# Antibody Fv designs against a GNAT family acetyltransferase

The target is a GNAT family acetyltransferase from Lactobacillales: MLGGKPLQIITKINYPISIQQFLKLYKTANFVQGKWHDDPTRLQAMLDNTQLTVSLWDGPSLIGLARCLTDFEYTCYLSEIVVHPDYRGRHLGERLIHQIRAYLGNRVSLILRADHSAIGFYSKIGLTRVNNLFRIHREA

The starting Fv, with its heavy chain (HC) and light chain (LC) each numbered sequentially, is: VH: QVQLVQSGAEVKKPGASVKVSCKAFGYTFTRYFIHWVRQAPGQGLEWVGWIVAETGLTNYAQKFQGRVTMTRDTSISTAYMELSRLRSDDTAVYYCARSSRRRRALDIWGQGTMVTVSS VL: DIQMTQSPSSVSASVGDRVTIACRASESIRDKLNWYQQRPGKAPQLLIYAASKLQSGVPSRFSGSGSGTDFTLTINSLQPEDFATYYCQQNYPSTMTFGGGTKLEIK

Predicted starting complex, target first:
């Protein structure tokens, strides 16, 4: 609760997000790496090629985002999931995951790469850890 | 034959609630969304919201938040829209229509249900 | 919410004419724009999705174009059954909105 009133956090699906809102959230959450955050053309291309977002709002403020690449039929890759640090500990990451699953249904696999510190969180909410992922690191 | 069949016309007093049904035929109900769209007499189309038939997840237009509830019963392939605290300006034809998750284009429409709110 | 503005609000035309209807979004919606036809006393029917893709069963005299904020529905060689009201509709954000409609009347 903030100021003695319940916090009202609104969930939105595919709601437009500006580059400025995106960057502000990611910078605040210490989720920015490399140089893509200084490349507005690349950032806009990332947003334009995203098929599903679920965002969390406290009034006008973007405080959470899950950005998904999906065909809506078979596979969904959760590219980033970010919650504003001041809003952590309120099950908002779990809410974002549940909203994605509820939108897509059970015929679509949800796949993600977990940060090491988050493996317990994903296991606790029911994702199956796998050991057959292969990756070529991007150089930029 | 793919179709959506809606419940019959309703006449209600201000302050009451109305619940409209929409039964799907000829396709797998749980593969699609059901949308609700209304049209006041002589007016244009107004989107009310959608429900994911499989999961029951809903998304409502802001104007209807707190007054609309969308549900479904997958065992009978039927979606419902309930609108509460009715006012005279809620008088309209209420349509259900389906879409896919990807396209979200309303490719099959019900016949419409006239809801009249008068004192 | 994204506002959708259609123009003109009505148009008179004759069988065989070519008609163009415009739709403008208040913000970019890329290609997330659908067109519907509503004949008097009937439910709407989908004509065009993704700005330019023709729905199955819709005659080829209908076409859509545009992206971003400006979109056009074109009807070539009008037929008697084309006299109806036409609506554009954006499906980009969590809320969907329709244009105000364009009534196409026989001249």
């Amino acid at each position: 609760m903030l100021g003695g009133k319940p916090l009202q956090i609104i969930t939105k699906i595919n709601y437009p997000i500006s580059i400025q809102q995106f960057l502000k959230l990611y910078k605040t959450a210490n989720f920015v790496q490399g140089k893509w955050h200084d490349d507005p053309t690349r950032l806009q291309a990332m947003l334009d090629n995203t098929q599903l977002t679920v965002s969390l709002w406290d009034g006008p403020s973007l405080i959470g985002l899950a950005r998904c690449l999906t065909d809506f039929e078979y596979t969904c890759y959760l590219s980033e999931i970010v919650v504003h640090p001041d809003y952590r500990g309120r099950h908002l990451g779990e809410r974002l995951i549940h909203q994605i699953r509820a939108y897509l249904g059970n015929r679509v696999s949800l796949i993600l790469r977990a940060d090491h510190s988050a493996i317990g969180f994903y296991s606790k909410i029911g994702l199956t850890r796998v050991n057959n992922l292969f990756r070529i690191h991007r150089e930029a | 034959q793919v179709q959506l069949v809606q419940s019959g016309a309703e006449v209600k007093k201000p302050g009451a609630s109305v619940k409209v049904s929409c039964k799907a035929f000829g396709y797998t109900f749980t593969r699609y969304f059901i949308h609700w769209v209304r049209q006041a007499p002589g007016q244009g189309l107004e989107w009310v919201g959608w429900i994911v038939a499989e999961t029951g997840l809903t998304n409502y237009a802001q104007k209807f938040q707190g007054r609309v509830t969308m549900t479904r019963d997958t065992s009978i392939s039927t979606a419902y829209m309930e609108l509460s605290r009715l006012r005279s300006d809620d008088t309209a034809v209420y349509y259900c229509a389906r879409s896919s998750r990807r396209r979200r284009a309303l490719d099959i429409w019900g016949q419409g249900t006239m809801v009249t709110v008068s004192s | 919410d994204i506002q959708m503005t259609q123009s003109p609000s009505s148009v008179s035309a004759s069988v065989g004419d070519r008609v163009t209807i415009a739709c403008r979004a208040s913000e970019s919606i890329r290609d997330k724009l659908n067109w519907y036809q509503q004949r008097p006393g009937k439910a709407p029917q989908l004509l065009i999705y993704a700005a330019s893709k023709l729905q199955s069963g819709v005659p080829s005299r209908f076409s859509g174009s545009g992206s971003g904020t400006d979109f056009t529905l074109t009807i070539n060689s009008l037929q008697p059954e084309d006299f109806a009201t036409y609506y554009c509709q954006q499906n980009y954000p969590s809320t969907m909105t329709f244009g105000g409609g364009t009534k196409l009347e026989i001249k």

All structures and effects described here are computed predictions, not experimental measurements.

1. The first design combines HC L57V with LC P93I and is predicted to bind far worse than the start. Originally, HC Leu57 in CDR-H2 rests against target Ala102 and Tyr103, and LC Pro93 in CDR-L3 against target Pro16. The variant cannot be placed reliably on the target, so its contacts offer no explanation. Neither change is kept.

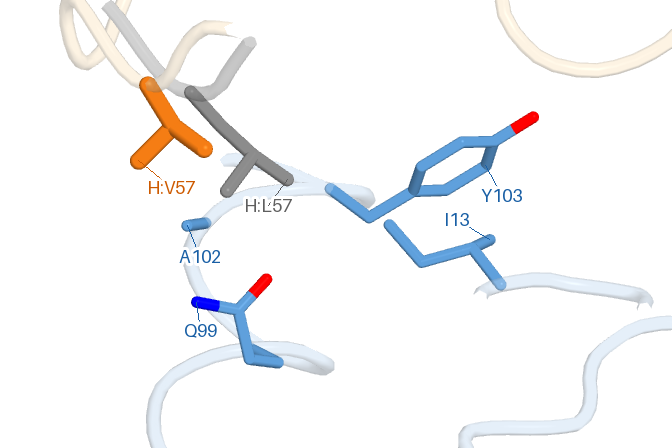
HC L57V near target Ala102 and Tyr103, with the old side chain in gray, the new one in orange and target residues in blue. In every panel, a dashed line is a polar contact in that particular model; a bond that most other predictions lack is treated as absent in the text.

2. With HC F33I and LC R30K, the Fv is predicted to bind better. In CDR-L1, LC Arg30 touches target Asp48 and hydrogen-bonds to its backbone, whereas the lysine forms a salt bridge with it. In CDR-H1, HC Ile33 meets target Tyr103 as the phenylalanine does, and HC Val52 now joins it. The charge pair is a plausible source of the gain, although this design does not separate the changes. Both are carried forward.

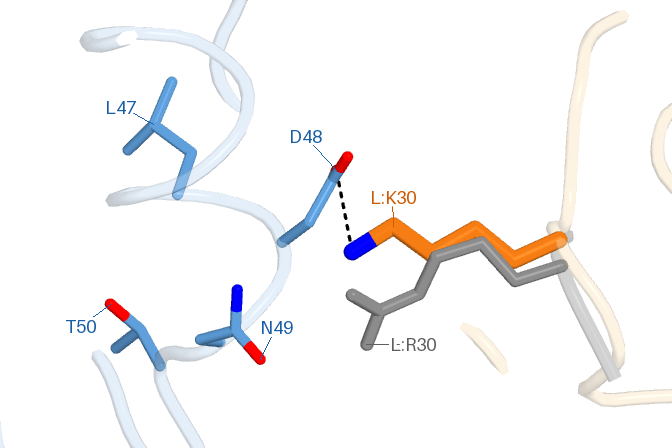
LC R30K beside target Asp48 and its neighbors.

3. HC E54R, HC L57Y and LC Y92P together are predicted to bind worse than the best design so far and are dropped. In CDR-H2, HC Glu54 contacts target Gly105 and the Asn106 backbone; the arginine instead pairs with target Glu73 but approaches positively charged Arg107. HC Tyr57 extends to target Ile13 and Gln99, and LC Pro92 still meets target Pro16. However, HC Arg31 and HC Ile33 lose their contacts, which may outweigh the additions.

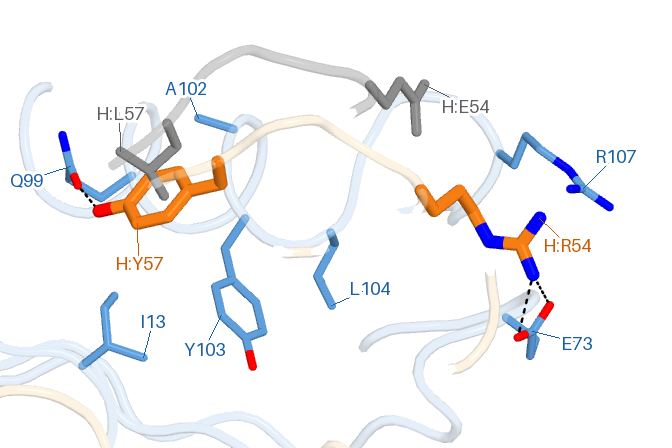
HC L57Y and HC E54R with target Glu73, Gln99, Tyr103 and Arg107.

4. The design carrying HC T55D and HC L57N is predicted to bind far worse and is set aside. HC Thr55 normally hydrogen-bonds to the backbone of target Ala102, while HC Leu57 covers that residue and target Tyr103. Charged or strongly polar replacements may suit this helical surface poorly, but there is no dependable model of the complex to confirm it.

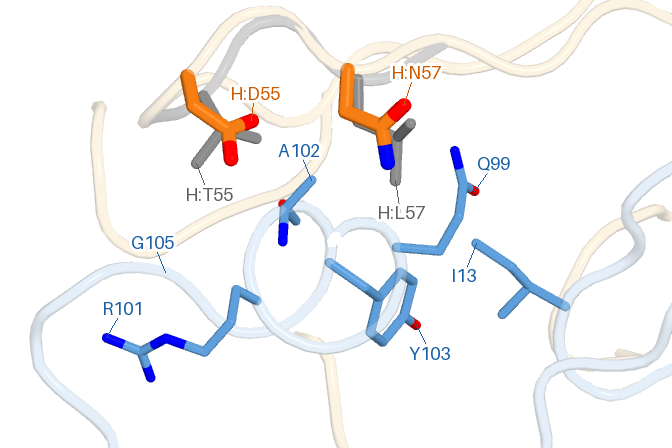
HC L57N and HC T55D, laid onto the earlier design's pose, near target Ala102 and Tyr103.

5. Pairing HC R31T with LC K30E gives worse predicted binding, and neither is retained. HC Thr31 stays against target Arg107 and removes the close approach of like charges there. LC Glu30, however, replaces the salt bridge to target Asp48 with a meeting of carboxylates. That repulsion is the likelier cause, though it is not tested alone.

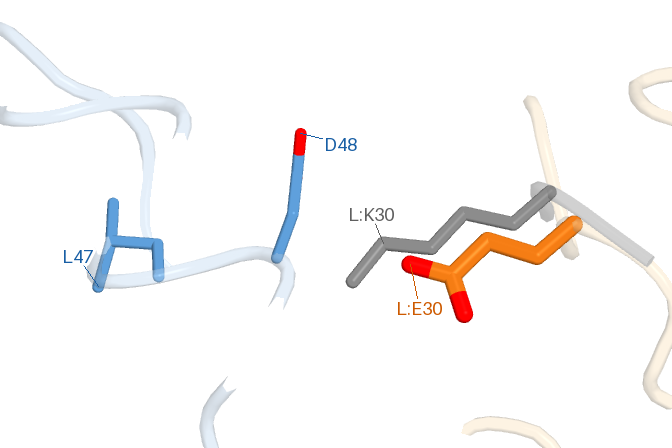
LC K30E with target Leu47 and Asp48.

6. LC S94R alone is predicted to bind far worse, so the serine stays. LC Ser94 in CDR-L3 hydrogen-bonds to the backbone of Ile13 on a target strand. The arginine loses this bonding and lies against target Lys12, suggesting that a long, positive side chain is hard to accommodate here.

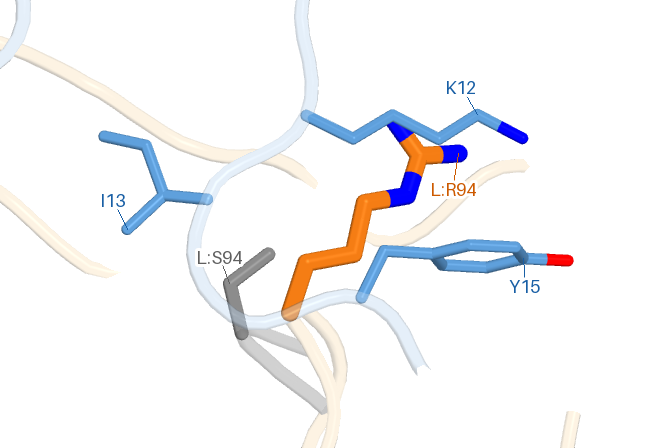
LC S94R with target Lys12, Ile13 and Tyr15.

7. HC R104M is predicted to bind better and becomes part of the best design so far. In CDR-H3, HC Arg104 only grazes target Asn14 and Tyr103, and the methionine only grazes Tyr103. LC Ser94 also loses its backbone-to-backbone bond with target Ile13, so the contacts do not explain the gain. One possibility is that a neutral side chain costs less than an unpaired charge to shield from water.

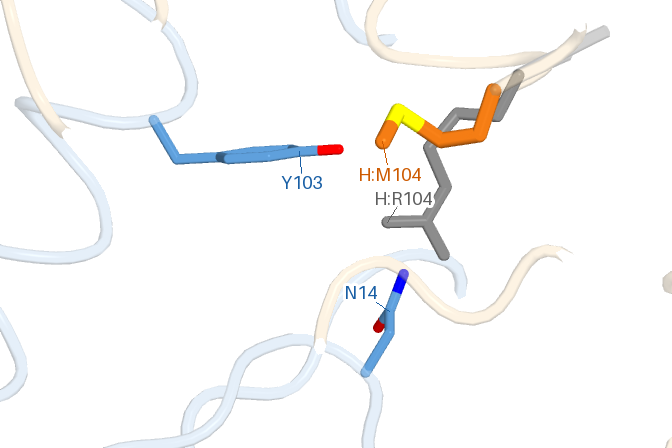
HC R104M near target Asn14 and Tyr103.

8. With HC I33Y, the design is predicted to bind far worse, and the isoleucine is retained. The tyrosine still contacts target Tyr103 and adds a hydrogen bond to its backbone. Meanwhile, HC Arg101 loses its packing against that residue and sits near the like charge of target Arg107. The hydroxyl may gain its bond at the expense of the CDR-H3 fit.

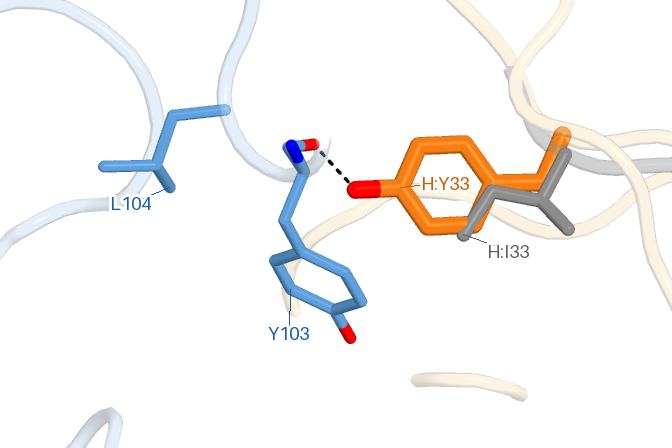
HC I33Y with target Tyr103 and Leu104.

9. The combination of HC L57I, HC R101Y and HC R102N is predicted to bind far worse and is discarded. In the best design so far, HC Arg101 engages target Tyr103 and Leu104, HC Arg102 lies against target Phe72, and HC Leu57 covers target Ala102 and Tyr103. The variant has no trustworthy bound arrangement, and the loss cannot be assigned to any one change.

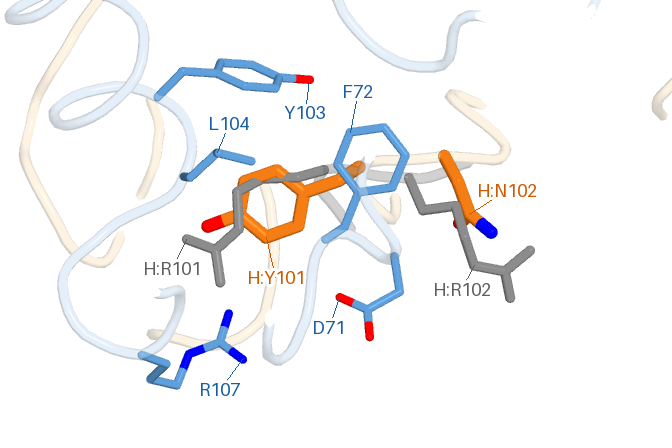
HC R101Y and HC R102N near target Phe72, Tyr103 and Leu104.

10. LC N91D, LC P93S and LC S94G, all in CDR-L3, are together predicted to bind better and are carried forward. LC position 91 has no lasting target contact before or after. LC Pro93, by now against target Ile13 and Asn14, gives way to a serine against target Pro16. LC Gly94 gives up the hydrogen bond to target Ile13 and merely brushes the surface. Elsewhere, HC Arg101 gains packing with target Phe72, and HC Met104 with target Tyr103. A more flexible light-chain loop may let CDR-H3 settle closer.

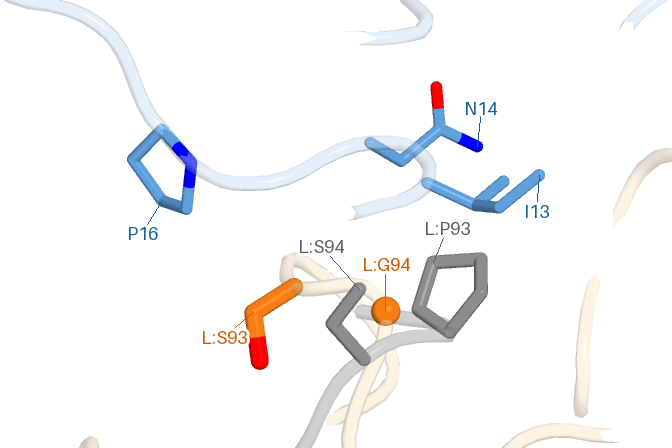
LC P93S and LC S94G near target Ile13, Asn14 and Pro16, with the old binder laid onto the new pose.

11. LC S93M is predicted to bind worse than the new best design so far and is not adopted. The methionine keeps the serine's contact with target Pro16 and also reaches target Tyr15. These contacts do not account for the loss, though the extra bulk may hinder the seating of the loop.

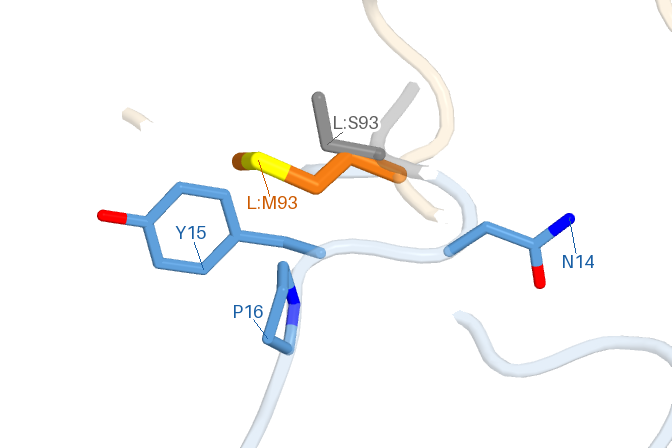
LC S93M with target Asn14, Tyr15 and Pro16.

12. HC I33F, a return to the starting residue, is predicted to bind about as well, and the isoleucine stays. Both side chains rest on target Tyr103. With phenylalanine, HC Val52 and HC Arg101 lose packing there and LC Tyr92 leaves target Pro16, while LC Lys30 gains packing with target Asp48. The tie points to LC R30K as the source of the gain in design 2, and to the hydroxyl, more than the ring, as the problem in design 8.

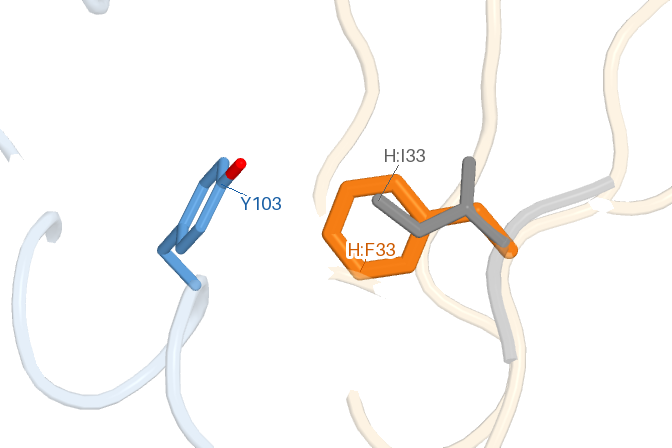
HC I33F beside target Tyr103.

13. The HC V52L design is predicted to bind far worse, so the valine remains. Either residue at this CDR-H2 position touches target Tyr103, but with leucine, HC Arg101 loses its hydrogen bond to the backbone of target Leu104. The longer side chain probably crowds a closely fitted site.

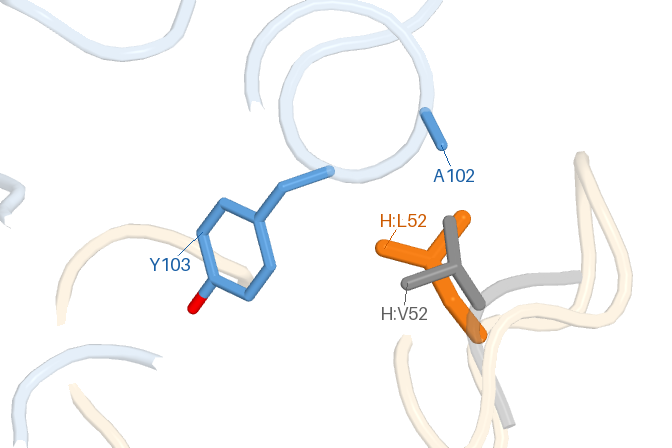
HC V52L with target Ala102 and Tyr103.

14. HC T55N with LC G94R is predicted to bind far worse, and both are dropped. HC Asn55 preserves the threonine's contacts with target Ala102. Unlike the glycine, LC Arg94 packs against and hydrogen-bonds to target Ile13 and Tyr103. Yet HC Val52, HC Arg101 and LC Ser93 lose their respective contacts with target Tyr103, Phe72 and Pro16. Given design 6, disruption by the arginine is the more likely cause.

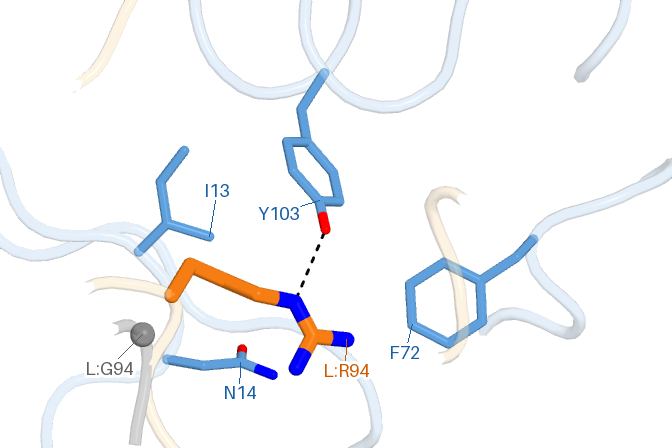
LC G94R with target Ile13, Asn14, Phe72 and Tyr103.

15. Combining HC R31K and LC S93P makes predicted binding worse, and neither is kept. HC Lys31 hardly reaches target Arg107, against which the arginine packs. LC Pro93 keeps the contact with target Pro16 and adds packing and a backbone hydrogen bond with target Tyr15. Either the lost heavy-chain contact or a stiffer CDR-L3 could be responsible.

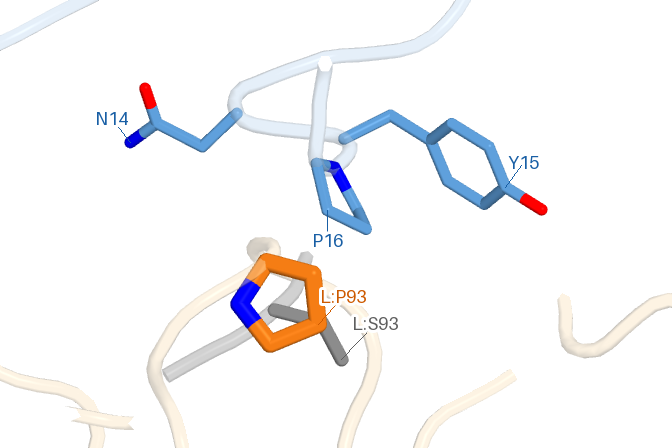
LC S93P with target Asn14, Tyr15 and Pro16.

16. HC T55M leaves predicted binding essentially unchanged, and the threonine is retained. The methionine stays against target Ala102 but lacks the hydrogen bond to its backbone. That bond therefore appears dispensable, or replaceable by nonpolar contact.

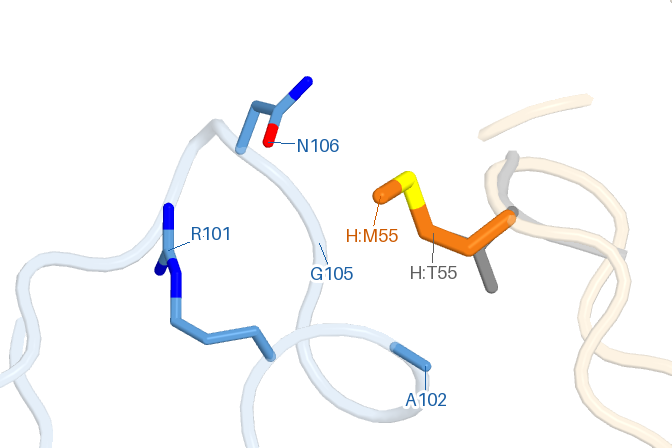
HC T55M near target Ala102, Gly105 and Asn106.

The best design overall is design 10, which carries HC F33I, HC R104M, LC R30K, LC N91D, LC P93S and LC S94G. Its interface is modelled with confidence, and it is predicted to bind far better than the start. Its sequence is: VH: QVQLVQSGAEVKKPGASVKVSCKAFGYTFTRYIIHWVRQAPGQGLEWVGWIVAETGLTNYAQKFQGRVTMTRDTSISTAYMELSRLRSDDTAVYYCARSSRRRMALDIWGQGTMVTVSS VL: DIQMTQSPSSVSASVGDRVTIACRASESIKDKLNWYQQRPGKAPQLLIYAASKLQSGVPSRFSGSGSGTDFTLTINSLQPEDFATYYCQQDYSGTMTFGGGTKLEIK

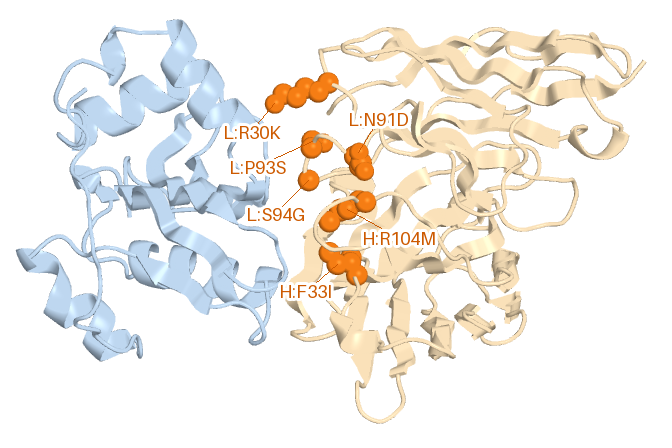
The final complex, with the target in pale blue, the binder in pale orange and side chains that differ from the start as orange spheres.

The predictions favor a snug, largely nonpolar enclosure of target Tyr103, built from HC Trp50, HC Val52, HC Leu57, HC Met104 and isoleucine or phenylalanine at HC position 33. HC Arg101 hydrogen-bonds to the target backbone at Tyr103 and Leu104 and, with HC Arg102, covers target Phe72. HC Glu54 meets target Gly105 and Asn106, while threonine or methionine serves at HC position 55. The case for keeping HC positions 54, 57, 101 and 102 rests only on combined changes, and HC Trp50 is never varied.

On the light chain, the predictions favor lysine at position 30, opposite target Asp48, and small residues at positions 93 and 94, near target Ile13 and Pro16. They disfavor HC Tyr33, HC Leu52, LC Met93, LC Arg94 and probably an acidic residue at LC position 30. Larger side chains that add contacts of their own tend to lower predicted binding when they disturb the fit around target Tyr103.